Side-chain swaps in an antibody against ThiS

ThiS is a small sulfur-carrier protein of thiamine biosynthesis, here from Actinomycetota. The site in question spans several strands and their neighbouring loops, mixing hydrophobic side chains with many acidic ones. All structures and binding effects described here are computed, and none has been tested experimentally.

Target sequence: MIVVVNERRVEVEEQTTVAALLQSLGFPDRGIAVALDLAVLPRSDWATELSEGDRLEVVTAVQGG

Starting antibody Fv: VH: EVQLVQSGAEVKKPGASVKVSCKASGYTFTSYSIHWVRQAPGQGLEWIGYISIRIDKTTYARKFQGRVTMTADTSTSTVYMELSSLRSEDTAVYYCARNLSKEYTALLYWGQGTLVTVSS VL: DVQVTQSPSSLSASVGDRVTITCRSSQSSGGNRLPSPPSWYLHKPGKAPQLLIYEGSNRLSGVPDRFSGSGSGTDFTLTISSLQPEDFATYYCQQLLFTIFTFGQGTKVEIK

Co-folded model of the target and the binder:
């Protein structure tokens, strides 16, 4: 299935979680904020399964300080 | 046909709360989000916030944080926006709106608007 | 939060004129993301806002081709190539950064 991460289309397997997608794309597990379909998704909810066409936005706190 | 039908006009006193409903039809209710936007007389459009029904999460504009609550009832396909501690400057037409698609967040479908008047 | 400023706040033009409205955001290169390219809306008194352009330049089906969106980064433009009598309205741009939607203050287009 296709999801959108920071406006880029990404193909993932069915039942892929937000956590698994972030790891596969090489995002760090801290110092980021994540929104799924425009709603802030706290780390405790990163087990949420992705659906076709889901929009994920990932923002880093500060790069290089 | 996608439709968003809002509850009728409200007249409130300062300090009260108002709860506006937005009944959705013509699409899979849980697959899309609902935004709330208002326009006070002589002012521009102002985004209030958004509810994602699929993941049951809300995001509110900073100005409204602490005064607004958005909820959804999936059994009736209805979203509610409650605004508390009303002031005269909250007099406005309140719109609910749905995003164009999951990928494109532009607001394509709009309710007819609900006039909320706050007067002493 | 992103601030979104439209220019001009109002204008007067004649039928047939080319009208240009700009949308500028305060968030240019901070953090790792820019605001999304804007959506543009037409709003007339007593009616709900009407979407014209999404994602900067995509014209919604059914919107006349005299409406076009352009720009990049923090500076975007809505152009009406030949103003028509029905185009009297207030126009809004709207941008998204992360989870926050922000409307510009609006541009009122009046005909002479």
């Amino acid at each position: 299935m296709i999801v959108v991460v920071n406006e880029r289309r990404v193909e993932v397997e069915e039942q892929t979680t937000v956590a698994a997608l972030l790891q596969s794309l090489g995002f760090p597990d801290r110092g980021i904020a994540v929104a799924l379909d425009l709603a802030v998704l706290p780390r405790s909810d990163w087990a949420t399964e992705l659906s076709e066409g889901d929009r994920l936005e990932v923002v880093t706190a500060v790069q290089g300080g | 046909e996608v439709q968003l039908v809002q509850s009728g006009a409200e007249v409130k006193k300062p300090g009260a709360s108002v709860k506006v409903s937005c009944k959705a039809s013509g699409y899979t209710f849980t697959s899309y989000s609902i935004h709330w936007v208002r326009q006070a007389p002589g002012q521009g459009l102002e985004w209030i916030g958004y509810i994602s029904i699929r993941i049951d999460k809300t995001t509110y504009a900073r100005k409204f944080q602490g005064r607004v609550t958005m909820t959804a009832d999936t059994s009736t396909s209805t979203v509610y926006m409650e605004l508390s501690s009303l002031r005269s400057e909250d007099t406005a037409v309140y719109y609910c709106a749905r995003n164009l698609s999951k990928e494109y967040t532009a607001l394509l479908y709009w309710g007819q608007g609900t006039l909320v008047t706050v007067s002493s | 939060d992103v601030q979104v400023t439209q220019s001009p706040s109002s204008l007067s033009a004649s039928v047939g004129d080319r009208v240009t409205i700009t949308c500028r955001s305060s968030q240019s290169s901070g953090g790792n993301r820019l605001p999304s390219p804007p959506s543009w809306y037409l709003h007339k008194p007593g009616k709900a806002p009407q979407l014209l352009i999404y994602e900067g330049s995509n014209r919604l089906s059914g919107v006349p081709d005299r409406f076009s969106g352009s720009g990049s980064g923090t500076d975007f433009t809505l152009t009406i190539s030949s103003l028509q009598p029905e185009d009297f309205a207030t126009y809004y741009c709207q941008q998204l950064l992360f989870t926050i939607f922000t409307f510009g203050q609006g541009t009122k287009v009046e005909i002479k």

Numbering runs sequentially along each chain. Antibody residues carry VH or VL, and unprefixed residues belong to ThiS. Each mutant is built on the best design so far and compared with it.

The first mutant swaps K to E at VH position 102 and T to R at VL position 99, and is predicted to weaken binding. Originally, VH K102 forms a salt bridge with D54 and VL T99 rests against L38. The mutant cannot be placed reliably, so repulsion from D54 and crowding at L38 are only possible explanations.

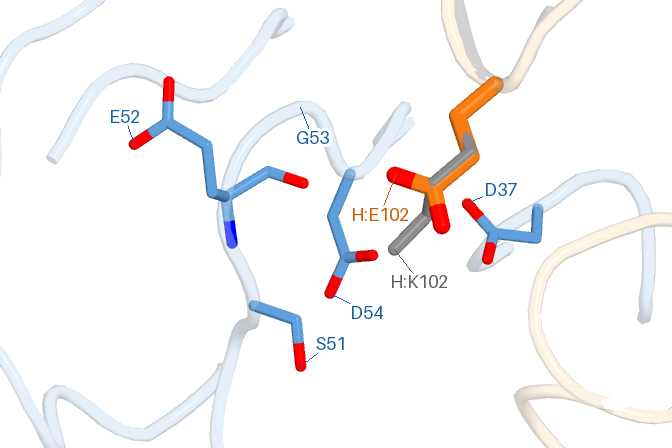
K to E at VH position 102, overlaid on the earlier pose near G53 and D54, with the old side chain gray, the new one orange and target residues blue. Here and below, any dashes link polar atoms that lie close in one sampled model; some don't hold up in repeat predictions, and the text doesn't count them.

With G to L at VL position 31, the modelled interface improves. Glycine makes no lasting contact, whereas leucine reaches the hydrophobic V59. Backbone hydrogen bonds also appear from VL G30 to V62 and from VL N32 to T60, suggesting that leucine helps seat the loop. This swap is carried forward.

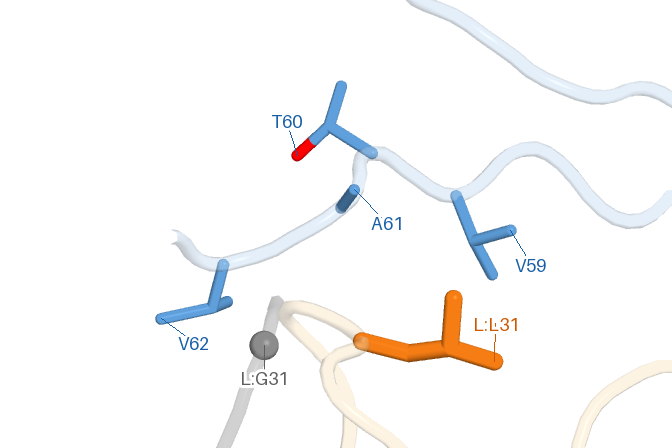
G to L at VL position 31, beside V59, T60 and V62.

Swapping T to W at VH position 105 and N to F at VL position 32 leaves predicted binding about the same. Tryptophan touches L38 and R55, as threonine does. Phenylalanine still meets V59 but gives up asparagine's hydrogen bonds to T60. The added bulk finds no new partners, and neither swap is kept.

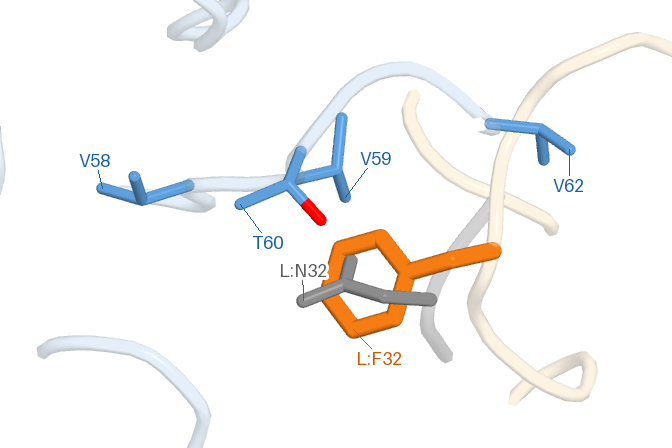
N to F at VL position 32, near V59 and T60.

Next come S to G at VH position 33 and E to S at VH position 103, and the modelled interface improves greatly. Glutamate's links to R9 and R55 disappear, and neither new residue holds a steady contact in this model. Elsewhere, VH S52 gains a hydrogen bond to D37, and VH T59 to the V40 backbone. Smaller residues and less negative charge may let the loops settle against this acidic surface, but neither swap can be credited alone. Both are retained.

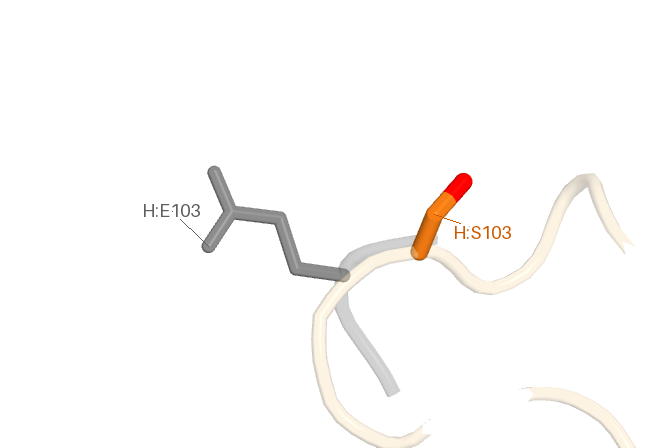
E to S at VH position 103, with the old binder overlaid on the new pose and no target residue close enough to draw.

R to F at VL position 33 is predicted to weaken binding. Arginine offers a hydrogen bond to N6 and a salt bridge to E57; phenylalanine touches both but can supply neither bond. The loop's backbone bonds to T60 and V62 go too, so arginine probably anchors its neighbours.

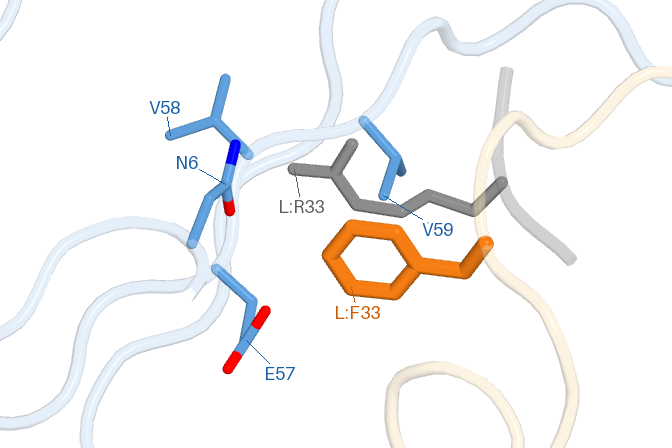
R to F at VL position 33, among N6, E57 and V59.

When T to I at VH position 59 joins T to F at VL position 99, the modelled interface deteriorates sharply. VH T59 hydrogen-bonds to the backbone of L38 and V40, while VL T99 lies along the same loop. Losing a hydroxyl and adding a ring could spoil this fit, though the mutant yields no dependable binding geometry to check.

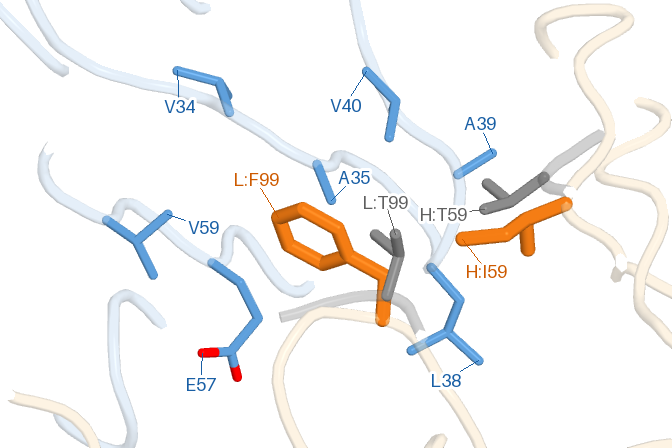
T to F at VL position 99 and T to I at VH position 59, around L38, A39 and V40.

Combining N to G at VL position 32 with R to F at VL position 33 is predicted to weaken binding. Glycine lets go of T60, and phenylalanine retains only V59. Since the phenylalanine swap is unfavourable alone, glycine's share is uncertain.

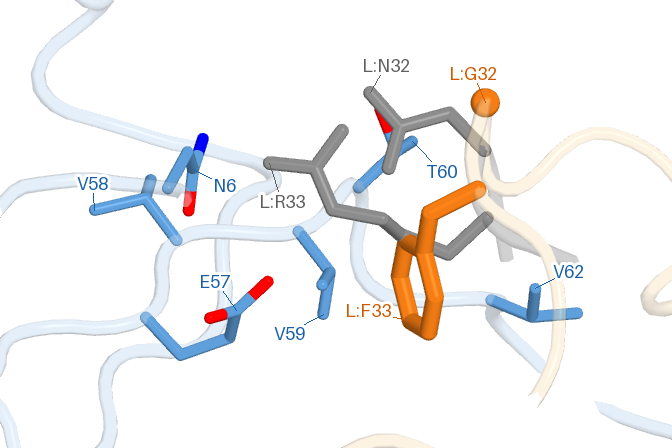
N to G at VL position 32 and R to F at VL position 33, near E57, V59 and T60.

The next mutant carries R to W at VL position 33 and F to W at VL position 98, and its modelled interface deteriorates. VL W98 keeps phenylalanine's partners, but VL W33 loses arginine's bonds to N6 and E57. That loss is the likelier cause, as it echoes the other aromatic replacement there.

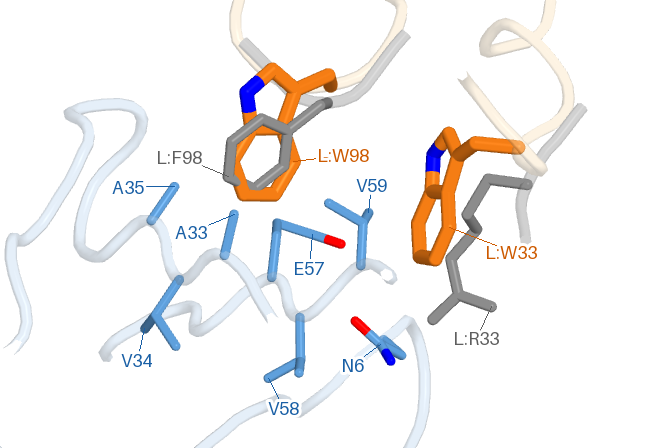
R to W at VL position 33 and F to W at VL position 98, with N6, A35, E57 and V59.

F to L at VL position 98 is predicted to weaken binding. The ring covers A33, V34, A35, E57 and V59, while leucine reaches only V59. Hydrophobicity alone seems insufficient: spanning these strands appears to take a broad, flat side chain.

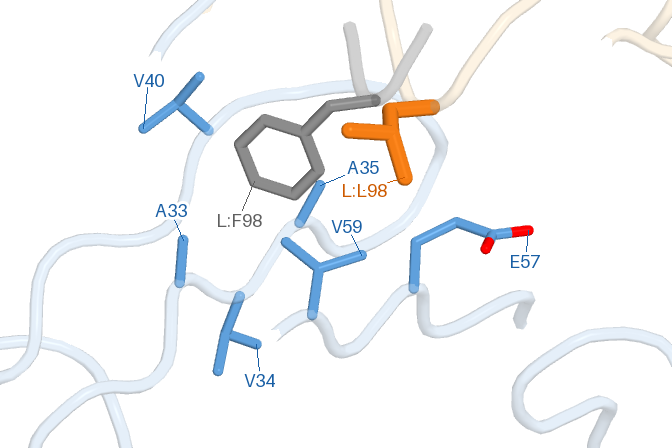
F to L at VL position 98, facing A33, V34, A35 and V59.

With I to M at VH position 55 and T to R at VH position 59, the modelled interface deteriorates. Methionine preserves contact with L36, but arginine merely grazes L38, losing threonine's hydrogen bonds to the target backbone. Arginine may be too long for that close approach.

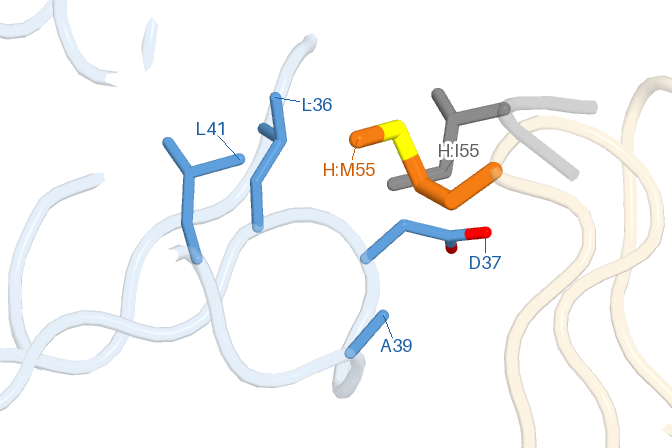
I to M at VH position 55, near L36, D37 and A39.

T to P at VH position 105 is predicted to strengthen binding. In the best design so far, this threonine has no persistent contact; proline settles against L38 and R55, taking over from VH Y104. VH Y50 also gains a hydrogen bond to the D37 side chain. Proline restricts backbone motion and may hold the loop in a suitable shape. The swap is kept.

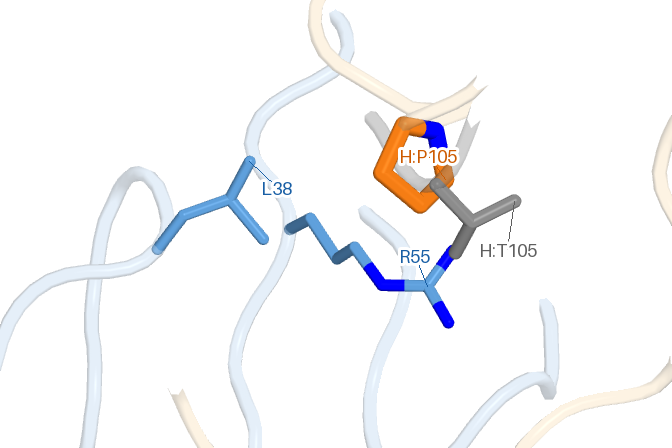
T to P at VH position 105, beside L38 and R55, with the old binder overlaid on the new pose.

After S to R at VL position 36, the modelled interface deteriorates. Serine only brushes E7, and arginine forms a salt bridge with it, but also comes close to the positive R55. That repulsion, along with hydrogen bonds lost at D37 and E49, plausibly outweighs the gain.

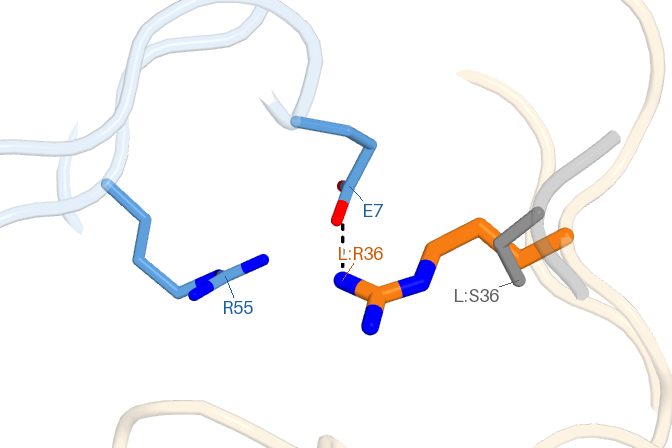
S to R at VL position 36, with E7 and R55.

Pairing Y to M at VH position 50 with S to W at VH position 103 is predicted to weaken binding substantially. Methionine keeps L38 but loses tyrosine's hold on D37. VH S103 by now pairs backbone to backbone with G53; tryptophan forfeits that particular bond while reaching I2, V4 and R9. Either swap could be responsible.

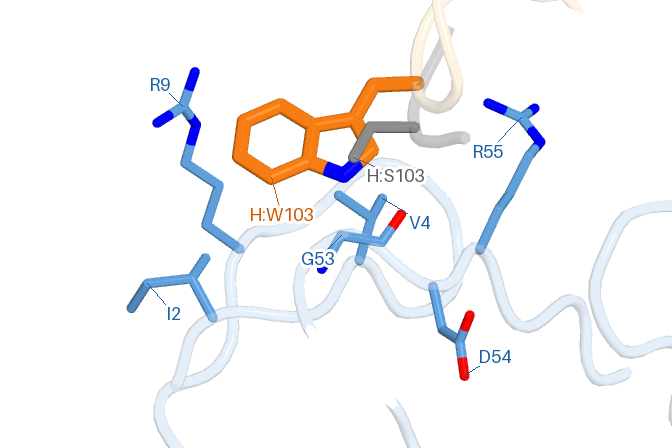
S to W at VH position 103, near I2, V4, R9 and G53.

On its own, I to M at VH position 55 leaves the modelled interface about as good as before and is not kept. Both side chains touch L36 and A39. This tolerance suggests that VH R59 was the liability in the earlier pairing.

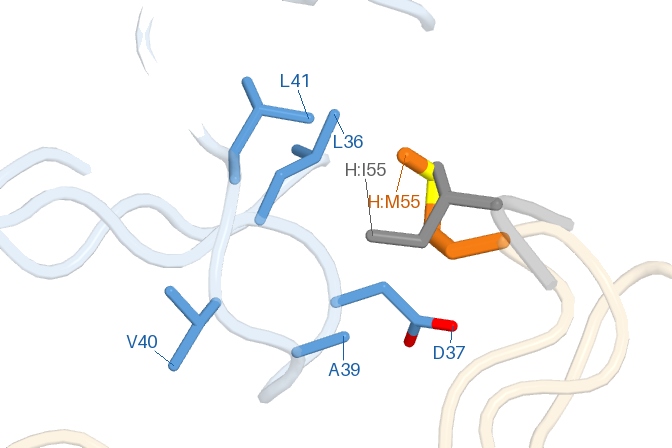
I to M at VH position 55, beside L36 and A39.

Y to F at VH position 50 makes little difference to predicted binding, and tyrosine stays. The hydrogen bonds to D37 vanish, while the ring remains against L38. The hydroxyl thus looks dispensable, perhaps because VH T59 regains a bond to the L38 backbone.

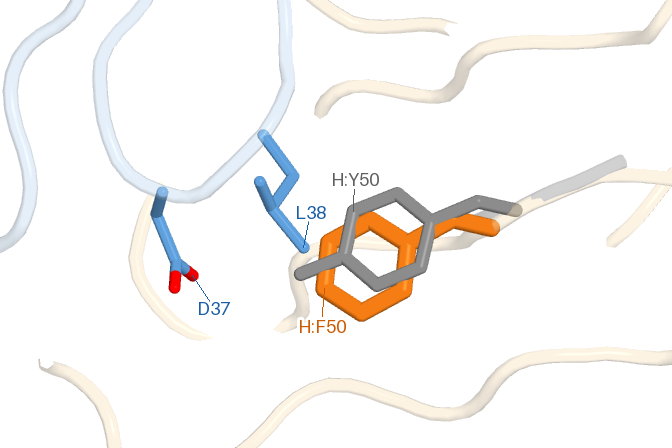
Y to F at VH position 50, with D37 and L38.

With P to D at VH position 105, the modelled interface deteriorates severely. Aspartate loses proline's contacts with L38 and R55 and forms no salt bridge in return. Bonds to D37 and E49 disappear elsewhere. Because threonine and tryptophan are tolerated here in earlier designs, negative charge is a likely problem beyond lost rigidity.

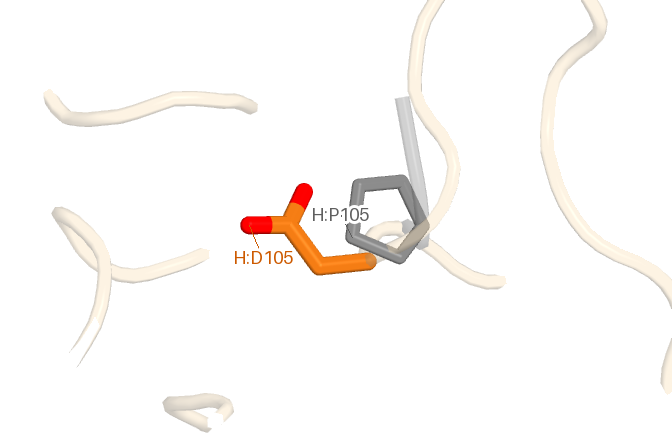
P to D at VH position 105, with the old binder overlaid on the new pose and no target residue within drawing range.

The best design overall combines G to L at VL position 31 with three VH swaps: S to G at position 33, E to S at position 103 and T to P at position 105. Its interface is modelled with confidence, and it is predicted to bind far better than the start.

Final antibody Fv: VH: EVQLVQSGAEVKKPGASVKVSCKASGYTFTSYGIHWVRQAPGQGLEWIGYISIRIDKTTYARKFQGRVTMTADTSTSTVYMELSSLRSEDTAVYYCARNLSKSYPALLYWGQGTLVTVSS VL: DVQVTQSPSSLSASVGDRVTITCRSSQSSGLNRLPSPPSWYLHKPGKAPQLLIYEGSNRLSGVPDRFSGSGSGTDFTLTISSLQPEDFATYYCQQLLFTIFTFGQGTKVEIK

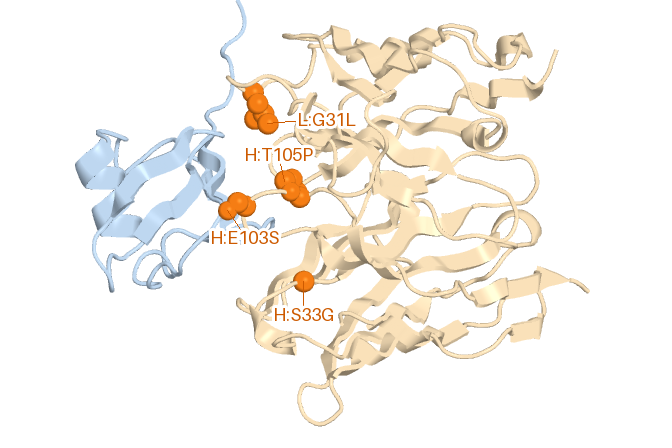
The whole final complex, with ThiS pale blue, the antibody pale orange and side chains that differ from the start as orange spheres.

Against this target, the predictions favor hydrophobic cover of the strands and of L38: an aromatic ring at VL position 98, leucine at VL position 31 beside V59, and proline at VH position 105. VH position 50 accepts tyrosine or phenylalanine, and VH position 55 isoleucine or methionine.

Around these, the favored models pair VL R33 with E7 and E57, VH R54 with D54, and VH K57 with D45. Small, neutral residues appear to suit VH positions 33, 59 and 103 and VL position 99, although that evidence comes from paired swaps. The predictions argue against an aromatic at VL position 33, shrinking VL F98, an acid at VH position 105, and added positive charge beside the target's R55.